User: The target is a DUF5615 domain-containing protein from Cyanobacteriota, possibly just one domain of it: MLRLLADENFNNQIVRGVLRRKPEVDIVRVQDVDLSETDDRVILEWAAQQGRVLLTHDVETMTRYAYERVQAGLKMPGVFEISRSVPVGLAIEDILLIVEGSFEGEWEGQVQYLPLR

The starting design is an 82-residue minibinder: MKEEKRKLMEEALKAAEEYLKKPNISEKVRRQGKLAIFAIRRLISKMDKYSDEEFSKYYKQLEEKLDKFREIIKEDREKKAQ

Predicted starting complex, target first:
């Protein structure tokens, strides 16, 4: 299963819903690992060191820094971009599908938008 | 060799999509089928960008997911036959 990192501003209802459906999902929040109010580039570096795919609503700064890491030849395990307009239930279903259905290392260097479809 | 496996994956995708159209499939079968379809589509779409080693690794993982889907289907049919 993928290991996940939820961005500080990521909707906590989604994180809680994922864990209620599948308690064994390995997801942590930026605020739970003492990275609150930290530069997004430091967050991406930490995610890379931990082998975690990032969940975020930020389509501007976080996406740009993720691509900069790829261009620099640095590890970037993946970023999932979820619009705030996506219903919480649909986001939960798609995250569970990705966590269970992905291949190991599949999202390296990639930014994927949700919902799936 | 990749071309042969692409055809096998396209056939598996069609079969899985058709199976999920059936009425009265269990939620477990539906969920596992969605996982299988998701994995097949992604590997087909990305396979030309993978090295032979990367492709072989992901194809083996795909085979495992397809085997699990078939196993779940078999279990579902056996419960309904009782």
């Amino acid at each position: 299963m993928l290991r996940l990192l939820a961005d500080e501003n990521f909707n906590n209802q989604i994180v809680r819903g994922v864990l209620r459906r599948k308690p064994e999902v390995d997801i942590v929040r930026v605020q739970d690992v003492d990275l609150s109010e930290t530069d997004d580039r430091v967050i991406l570096e930490w995610a890379a060191q931990q082998g975690r795919v990032l969940l975020t609503h930020d389509v501007e700064t976080m996406t740009r820094y993720a691509y900069e890491r790829v261009q620099a030849g640095l590890k970037m395990p993946g970023v999932f971009e979820i619009s705030r307009s996506v219903p919480v239930g649909l986001a939960i279903e798609d995250i569970l599908l990705i966590v269970e259905g992905s291949f190991e290392g599949e999202w390296e260097g990639q930014v994927q938008y949700l919902p799936l479809r | 060799m990749k071309e042969e496996k692409r055809k096998l994956m396209e056939e598996a995708l069609k079969a899985a999509e058709e199976y999920l159209k059936k009425p009265n499939i269990s939620e477990k079968v539906r969920r596992q089928g969605k996982l299988a379809i998701f994995a097949i589509r992604r590997l087909i779409s990305k396979m030309d960008k993978y090295s032979d080693e990367e492709f072989s690794k992901y194809y083996k993982q795909l085979e495992e997911k397809l085997d699990k889907f078939r196993e779940i289907i078999k279990e579902d049919r056996e419960k309904k036959a009782q």

Where do they meet?

Advisor: Binder helices 2 and 3 cover the end of a target helix, around Leu97 to Gly101, and the following loop. Binder Phe38 lies against target Leu97, Ile98, Gly101 and Leu116. Binder Ala39, Leu43, Tyr58, Gln61, Leu62 and Lys65 surround target Phe103, while binder Arg42 and Lys46 form salt bridges with target Glu106. All structures and binding outcomes here are computed predictions, not assay results.

User: What does p.Lys28Glu do? This helix 2 lysine has no lasting target contact.

Advisor: Computed binding goes up, and the mutant becomes the running best, the base for further edits. Glu28 makes no lasting contact either, though binder Tyr58 now reaches target Glu106 and binder Arg31 nears the like-charged target Lys22. The contacts leave the gain unexplained.

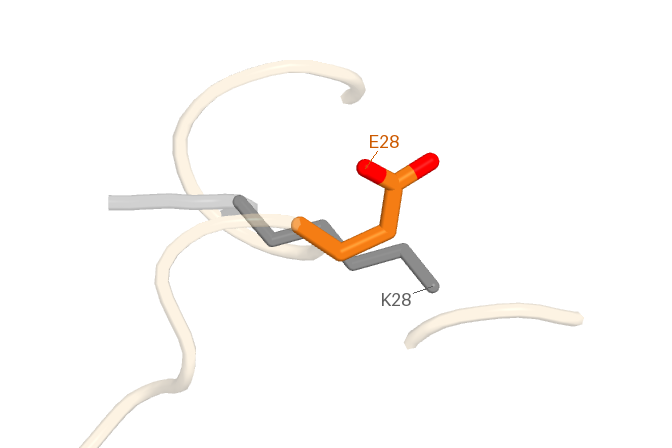
The edit p.Lys28Glu, old side chain gray and new orange; target residues, blue in close-ups, are too distant to appear here. Each close-up shows one of several predicted models, with close polar atoms joined by dashes; the text follows the consensus of the predictions, so the two can differ.

User: What about p.Phe38Tyr, p.Ala39Ser and p.Lys46Glu together? Phe38 covers the target's hydrophobic patch, Ala39 touches its Phe103, and Lys46 bonds to its Glu106 and Gln110.

Advisor: The mutant ranks far worse, with no reliable placement on the target. Burying hydroxyls may be costly, and glutamate could repel target Glu106, but the effects cannot be separated.

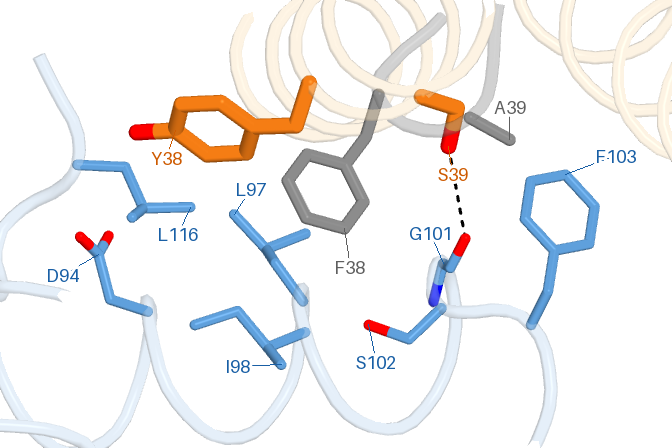
The edits p.Phe38Tyr and p.Ala39Ser by target Leu97, Ile98, Phe103 and Leu116.

User: And p.Arg42Ile with p.Tyr50His? Arg42 pairs with target Glu106, rests on Trp107 and hydrogen-bonds to the Gly101 backbone. Tyr50, in a binder loop, only grazes Glu106.

Advisor: Computed binding goes down sharply, and no dependable complex emerges. Isoleucine cannot supply arginine's charge or hydrogen bond, a plausible cause, although the loop edit may contribute.

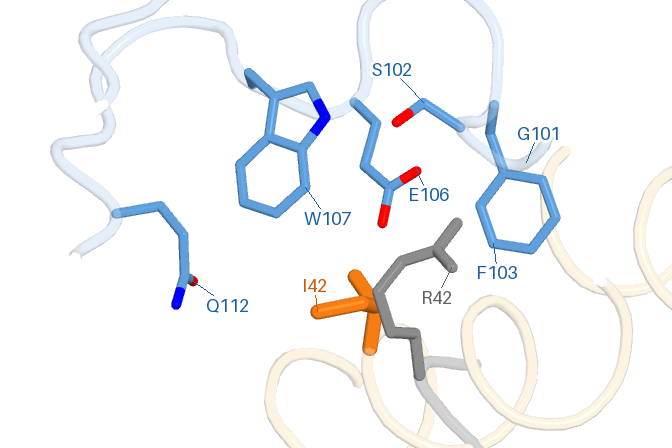
The edit p.Arg42Ile near target Gly101, Glu106 and Trp107.

User: In helix 3, how do p.Tyr58Gly, p.Gln61Arg and p.Glu64Lys fare? Tyr58 touches target Phe103 and Glu106 and bonds to the Gly105 backbone. Gln61 touches target Phe103 and bonds to the Glu104 backbone, while Glu64 has no regular partner.

Advisor: This is a far poorer predicted binder, whose position on the target is uncertain. Glycine removes a ring beside Phe103 and may loosen the helix, but this mutant cannot single it out.

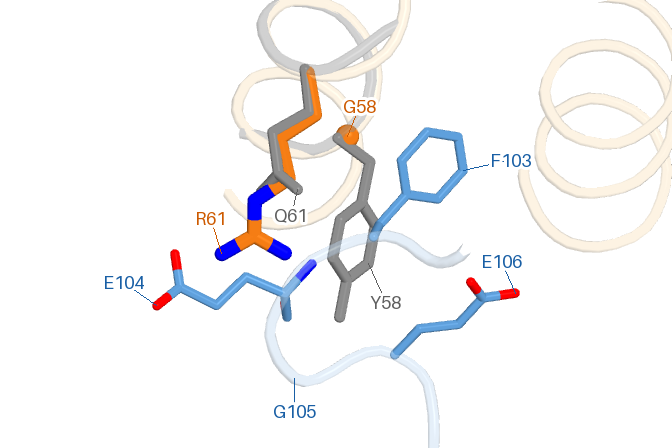
The edits p.Gln61Arg and p.Tyr58Gly, overlaid on the earlier pose beside target Phe103 to Glu106.

User: Suppose p.Tyr58Trp goes against that same loop, along with p.Lys65His? Lys65 bonds to the target's Glu100 backbone and lies along Gly101 and Phe103.

Advisor: The modelled interface deteriorates greatly. Trp58 touches target Phe103 and Glu104 without tyrosine's hydrogen bond, His65 merely brushes the target, and binder Gln61 loses its backbone bond. Histidine probably lacks lysine's reach, and tryptophan may fit the loop less well.

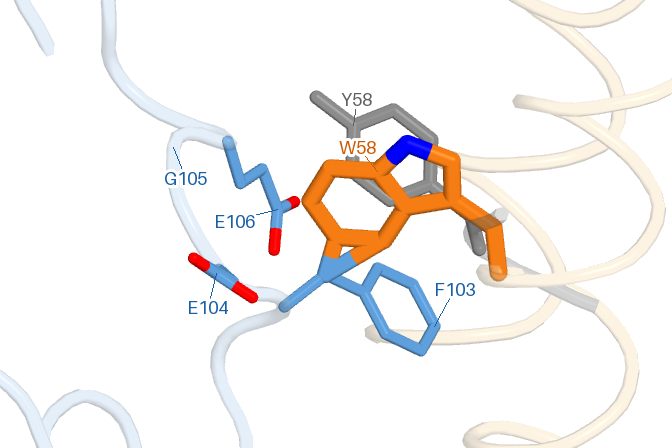
The edit p.Tyr58Trp against target Phe103 to Glu106.

User: What happens with p.Arg31Tyr and p.Arg42His? Arg31, in helix 2, pairs with target Glu100 near Lys22, and Arg42 holds target Gly101, Glu106 and Trp107.

Advisor: The predicted effect is strongly negative. Tyr31 hydrogen-bonds to Glu100 and His42 to Glu106, but both salt bridges disappear, as do the backbone bonds from binder positions 42 and 58. Largely neutral rings seem not to replace the lost charges, though either edit could be responsible.

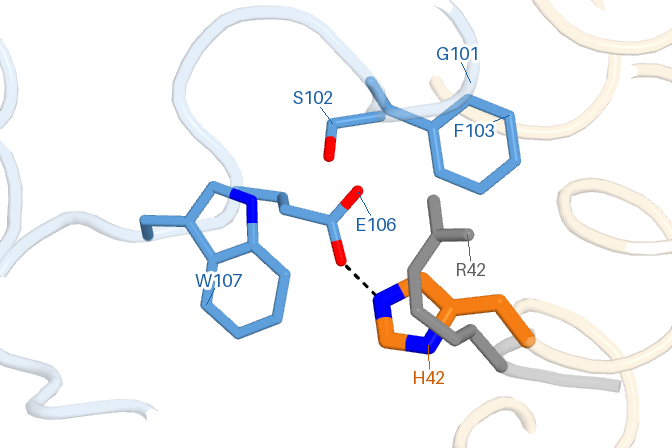
The edit p.Arg42His among target Gly101, Phe103, Glu106 and Trp107.

User: How about p.Arg41Glu, p.Ser45Gly and p.Gln61Glu? Of the old residues, only Gln61 consistently meets the target, at Phe103 and Glu104.

Advisor: The ranking is about level, so the running best stays. Glu61 keeps the packing and backbone bond, perhaps because it shares glutamine's shape, despite the like charge of Glu104. Binder Lys57 gains a bond to the target backbone while binder Tyr58 loses one.

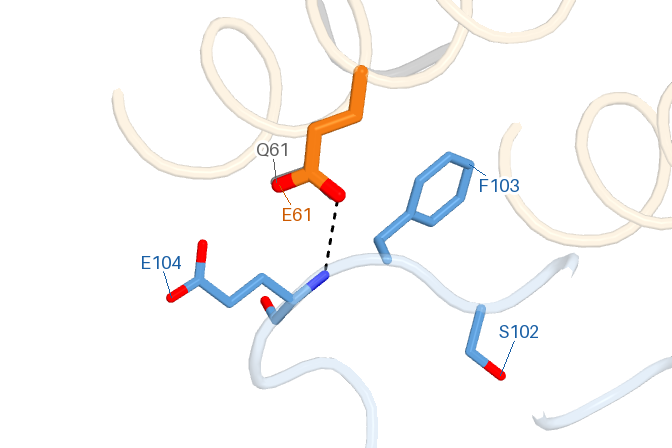
The edit p.Gln61Glu beside target Ser102, Phe103 and Glu104.

User: And p.Lys34His with p.Gln61Val? Lys34, in helix 2, skims target Leu97, and Gln61 has those same loop contacts.

Advisor: Computed binding goes far down, leaving no trustworthy pose. Valine's side chain cannot hydrogen-bond and suits helices poorly, which may matter, but its effect is not isolated.

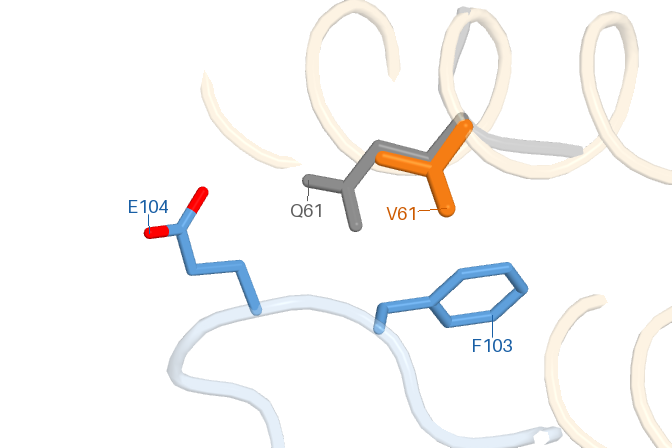
The edit p.Gln61Val, superimposed on the earlier pose by target Phe103 and Glu104.

User: What does p.Tyr58Gly do alone, given the tyrosine's contacts with target Phe103, Gly105 and Glu106?

Advisor: It ranks far worse. Gly58 hardly reaches Phe103, binder Ala39 loses its contact with that ring, and binder Lys46 loses its salt bridge. This edit suffices for a large loss, probably because tyrosine supports the pocket around Phe103.

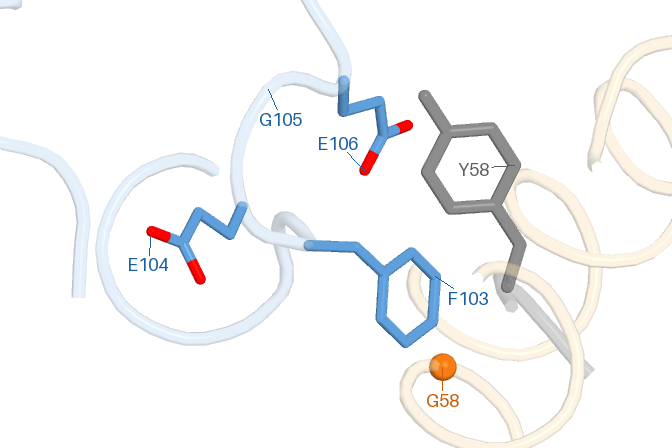
The edit p.Tyr58Gly facing target Phe103 to Glu106.

User: What about p.Leu35Val? This helix 2 leucine rests against target Leu97 and Glu100.

Advisor: The modelled interface improves, and Val35 joins Glu28 in the running best. Valine keeps only the Glu100 contact, while binder Gln32 gains a hydrogen bond to that glutamate. The shorter side chain may make room for this pairing.

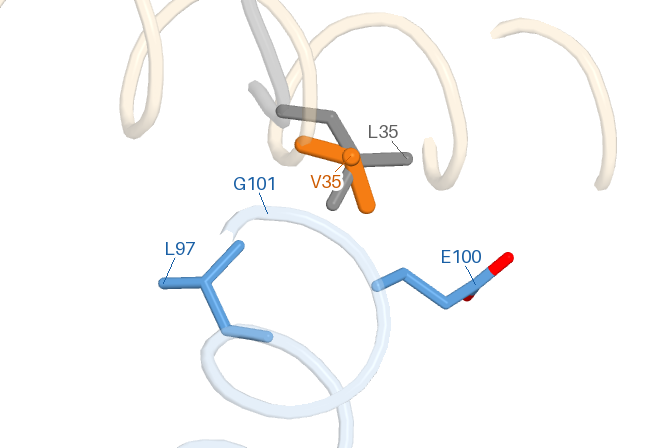
The edit p.Leu35Val near target Leu97, Glu100 and Gly101.

User: Do p.Ile40Leu and p.Ser45Ala change anything? Neither helix 2 residue has a persistent target contact.

Advisor: They give a better predicted binder, and both are carried forward. The new residues also lack steady contacts, so the interface offers no explanation. Leucine and alanine favor helices more than the residues they replace, which might steady helix 2.

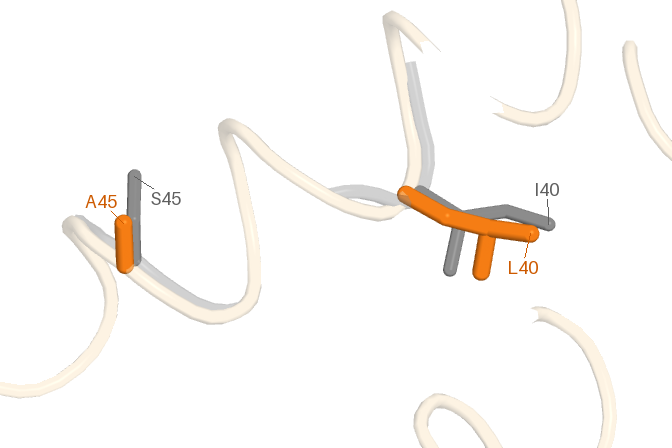
The edits p.Ile40Leu and p.Ser45Ala, with no target residue near enough to show.

User: How do p.Lys34Val, p.Arg42Lys and p.Leu43Ile compare? On the target, Lys34 grazes Leu97, Arg42 engages Gly101, Glu106 and Trp107, and Leu43 meets Phe103.

Advisor: Computed binding is essentially unchanged, and the edits are not kept. Val34 sits on Leu97, Ile43 stays on Phe103, and Lys42 preserves both the salt bridge and the backbone bond. Alongside the isoleucine and histidine mutants, this suggests that position 42 needs a long, positive side chain.

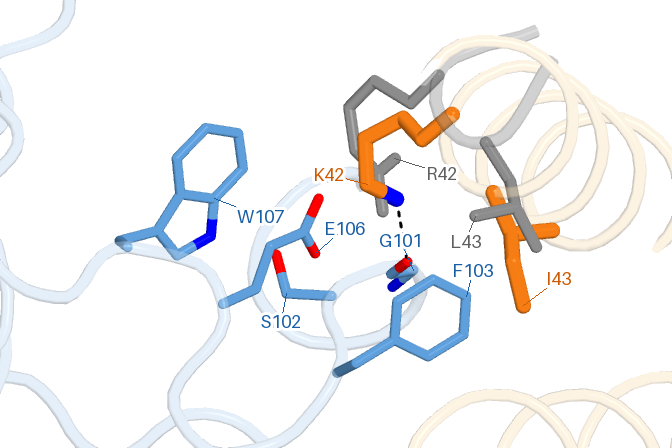
The edits p.Arg42Lys and p.Leu43Ile with target Gly101, Phe103, Glu106 and Trp107.

User: What of p.Gln32Arg, p.Leu43Val and p.Lys65Arg? Gln32 bonds to target Glu100, and Leu43 touches target Phe103. Lys65 now bonds to the target backbone at Glu100 and Ser102 while lying on Gly101 and Phe103.

Advisor: The predicted effect is negative. Arg32 forms a salt bridge with Glu100, but binder Lys68 loses its own to that residue, and binder Lys46 loses its bridge to target Glu106. Val43 still touches Phe103, whereas Arg65 keeps the hydrogen bonds without the packing. The losses may together outweigh the new pair.

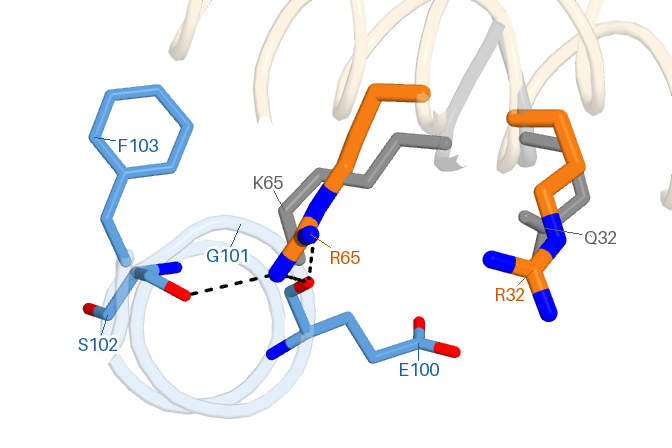
The edits p.Lys65Arg and p.Gln32Arg around target Glu100 to Phe103.

User: And p.Arg31Phe, p.Leu43Tyr and p.Glu71Lys? Arg31 now only brushes target Arg21 and Glu100, Leu43 contacts target Phe103, and Glu71 in helix 3 has no stable partner.

Advisor: Computed binding goes up, so all three enter the running best. Phe31 lies on target Leu96 and Leu97, and Tyr43 on Phe103. Binder Lys34 gains a salt bridge with target Glu93, while binder Lys46 loses its bridge. Covering more hydrophobic surface plausibly helps, though no single edit can take the credit.

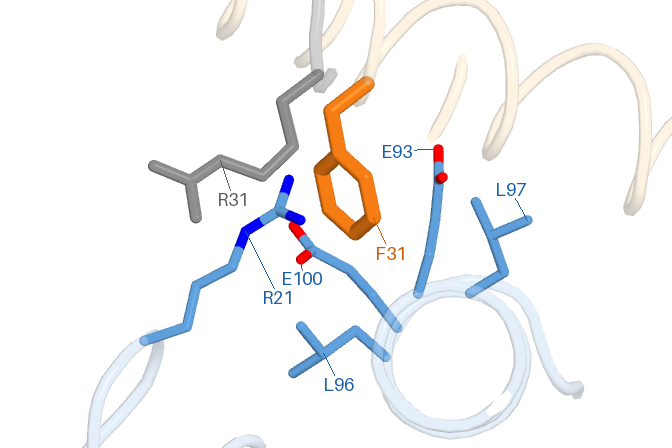
The edit p.Arg31Phe by target Arg21, Glu93, Leu96, Leu97 and Glu100.

User: What follows from p.Phe31Lys, p.Ala39Val and p.Lys57His? Phe31 covers those target leucines, Ala39 abuts target Phe103, and Lys57 in helix 3 skims target Glu104.

Advisor: The mutant is a much poorer predicted binder. Lys31 makes no lasting contact, and the bridge to target Glu93 goes. Val39 meets target Gly101 and Phe103, and His57 bonds to the Glu104 backbone. Uncovered leucines, crowding at position 39, or both could account for the drop.

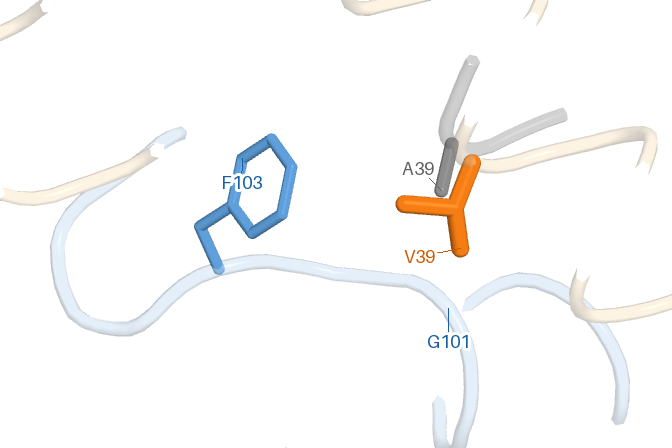
The edit p.Ala39Val beside target Gly101 and Phe103.

User: How about p.Leu62Tyr with p.Lys68Ile, in helix 3? Leu62 touches target Phe103, and Lys68 pairs with target Glu100 near Lys22.

Advisor: The modelled interface deteriorates badly. Tyr62 scarcely meets Phe103, Ile68 has no steady partner, and binder Lys65 loses its bond to target Ser102, although binder Lys46 regains its salt bridge. Tyrosine may fit the pocket poorly, and losing the Glu100 pairing may add to the cost.

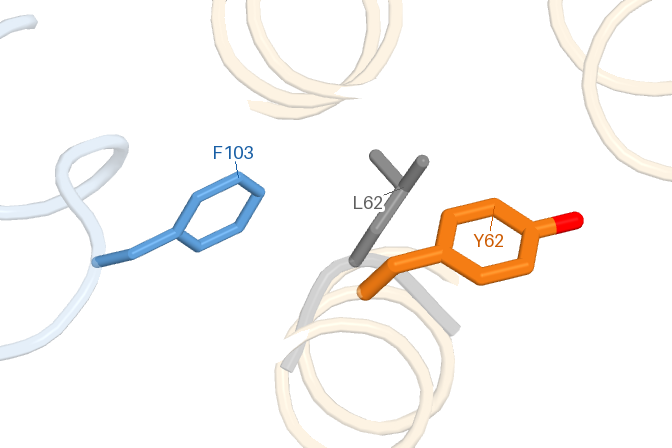
The edit p.Leu62Tyr next to target Phe103.

User: What does p.Ala39Lys do, where alanine sits against target Phe103?

Advisor: Its predicted effect is large and negative. Lys39 touches Phe103 and bonds to the target backbone at Gly101 and Ser102, but binder Lys65 trades its backbone bonds and Gly101 packing for a salt bridge with target Glu100. The longer side chain appears to displace Lys65, so new hydrogen bonds need not mean a net gain.

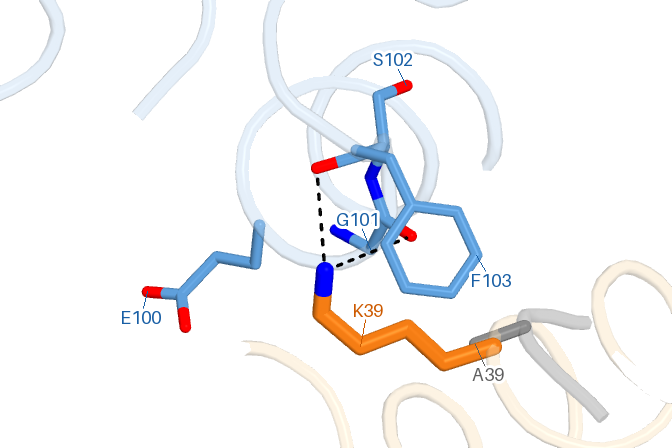
The edit p.Ala39Lys among target Glu100 to Phe103.

User: And p.Lys46Ala? In the running best, Lys46 only lightly touches target Glu106, Trp107 and Gln110.

Advisor: It ranks about the same and is not kept. Ala46 makes no lasting contact, suggesting that the lysine contributes little in this design.

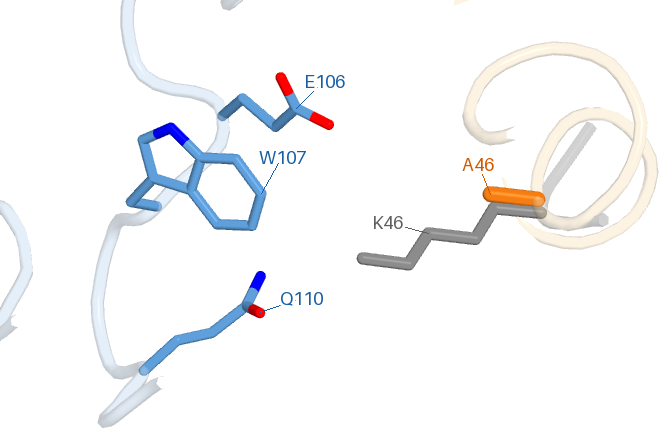
The edit p.Lys46Ala near target Glu106, Trp107 and Gln110.

User: Which design is best overall?

Advisor: It carries p.Lys28Glu, p.Arg31Phe, p.Leu35Val, p.Ile40Leu, p.Leu43Tyr, p.Ser45Ala and p.Glu71Lys, and ranks far better than the start, with a confidently predicted interface. Its sequence is: MKEEKRKLMEEALKAAEEYLKKPNISEEVRFQGKVAIFALRRYIAKMDKYSDEEFSKYYKQLEEKLDKFRKIIKEDREKKAQ

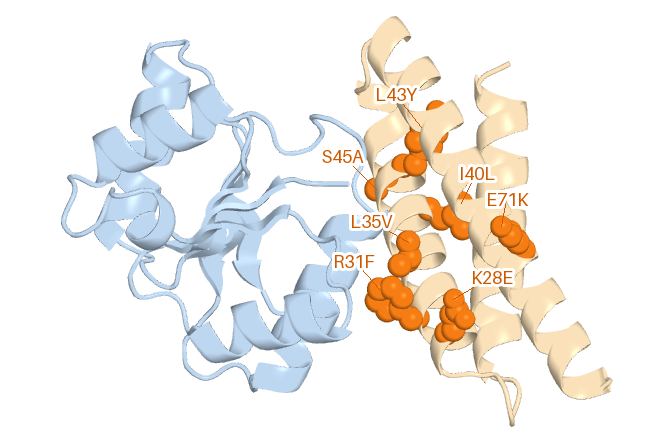
The whole final complex, target pale blue and binder pale orange, with side chains that differ from the start as orange spheres.

User: What does this target want from a binder?

Advisor: The predictions favor a snug pocket around target Phe103, built from the binder's small Ala39, aromatic Tyr58, aliphatic Leu62 and a sizeable residue such as Tyr43. On the target's helix, they favor binder Phe31 and Phe38 over the hydrophobic surface, with compact Val35 alongside.

They also favor side chains that reach the target backbone: lysine at binder position 65, glutamine or glutamate at 61, and arginine or lysine at 42, which also pairs with target Glu106. At the rim, binder Gln32 and Lys68 meet target Glu100, and binder Lys34 meets target Glu93. Helix-friendly residues away from the interface may help, while binder Lys46 looks dispensable.

The clearest things to avoid are glycine at 58 and lysine at 39, each a large predicted loss alone. Shorter, uncharged residues at 42, replacements for Lys65, tyrosine at 62 and added hydroxyls at 38 and 39 also look unfavorable, though that evidence comes only from combined edits.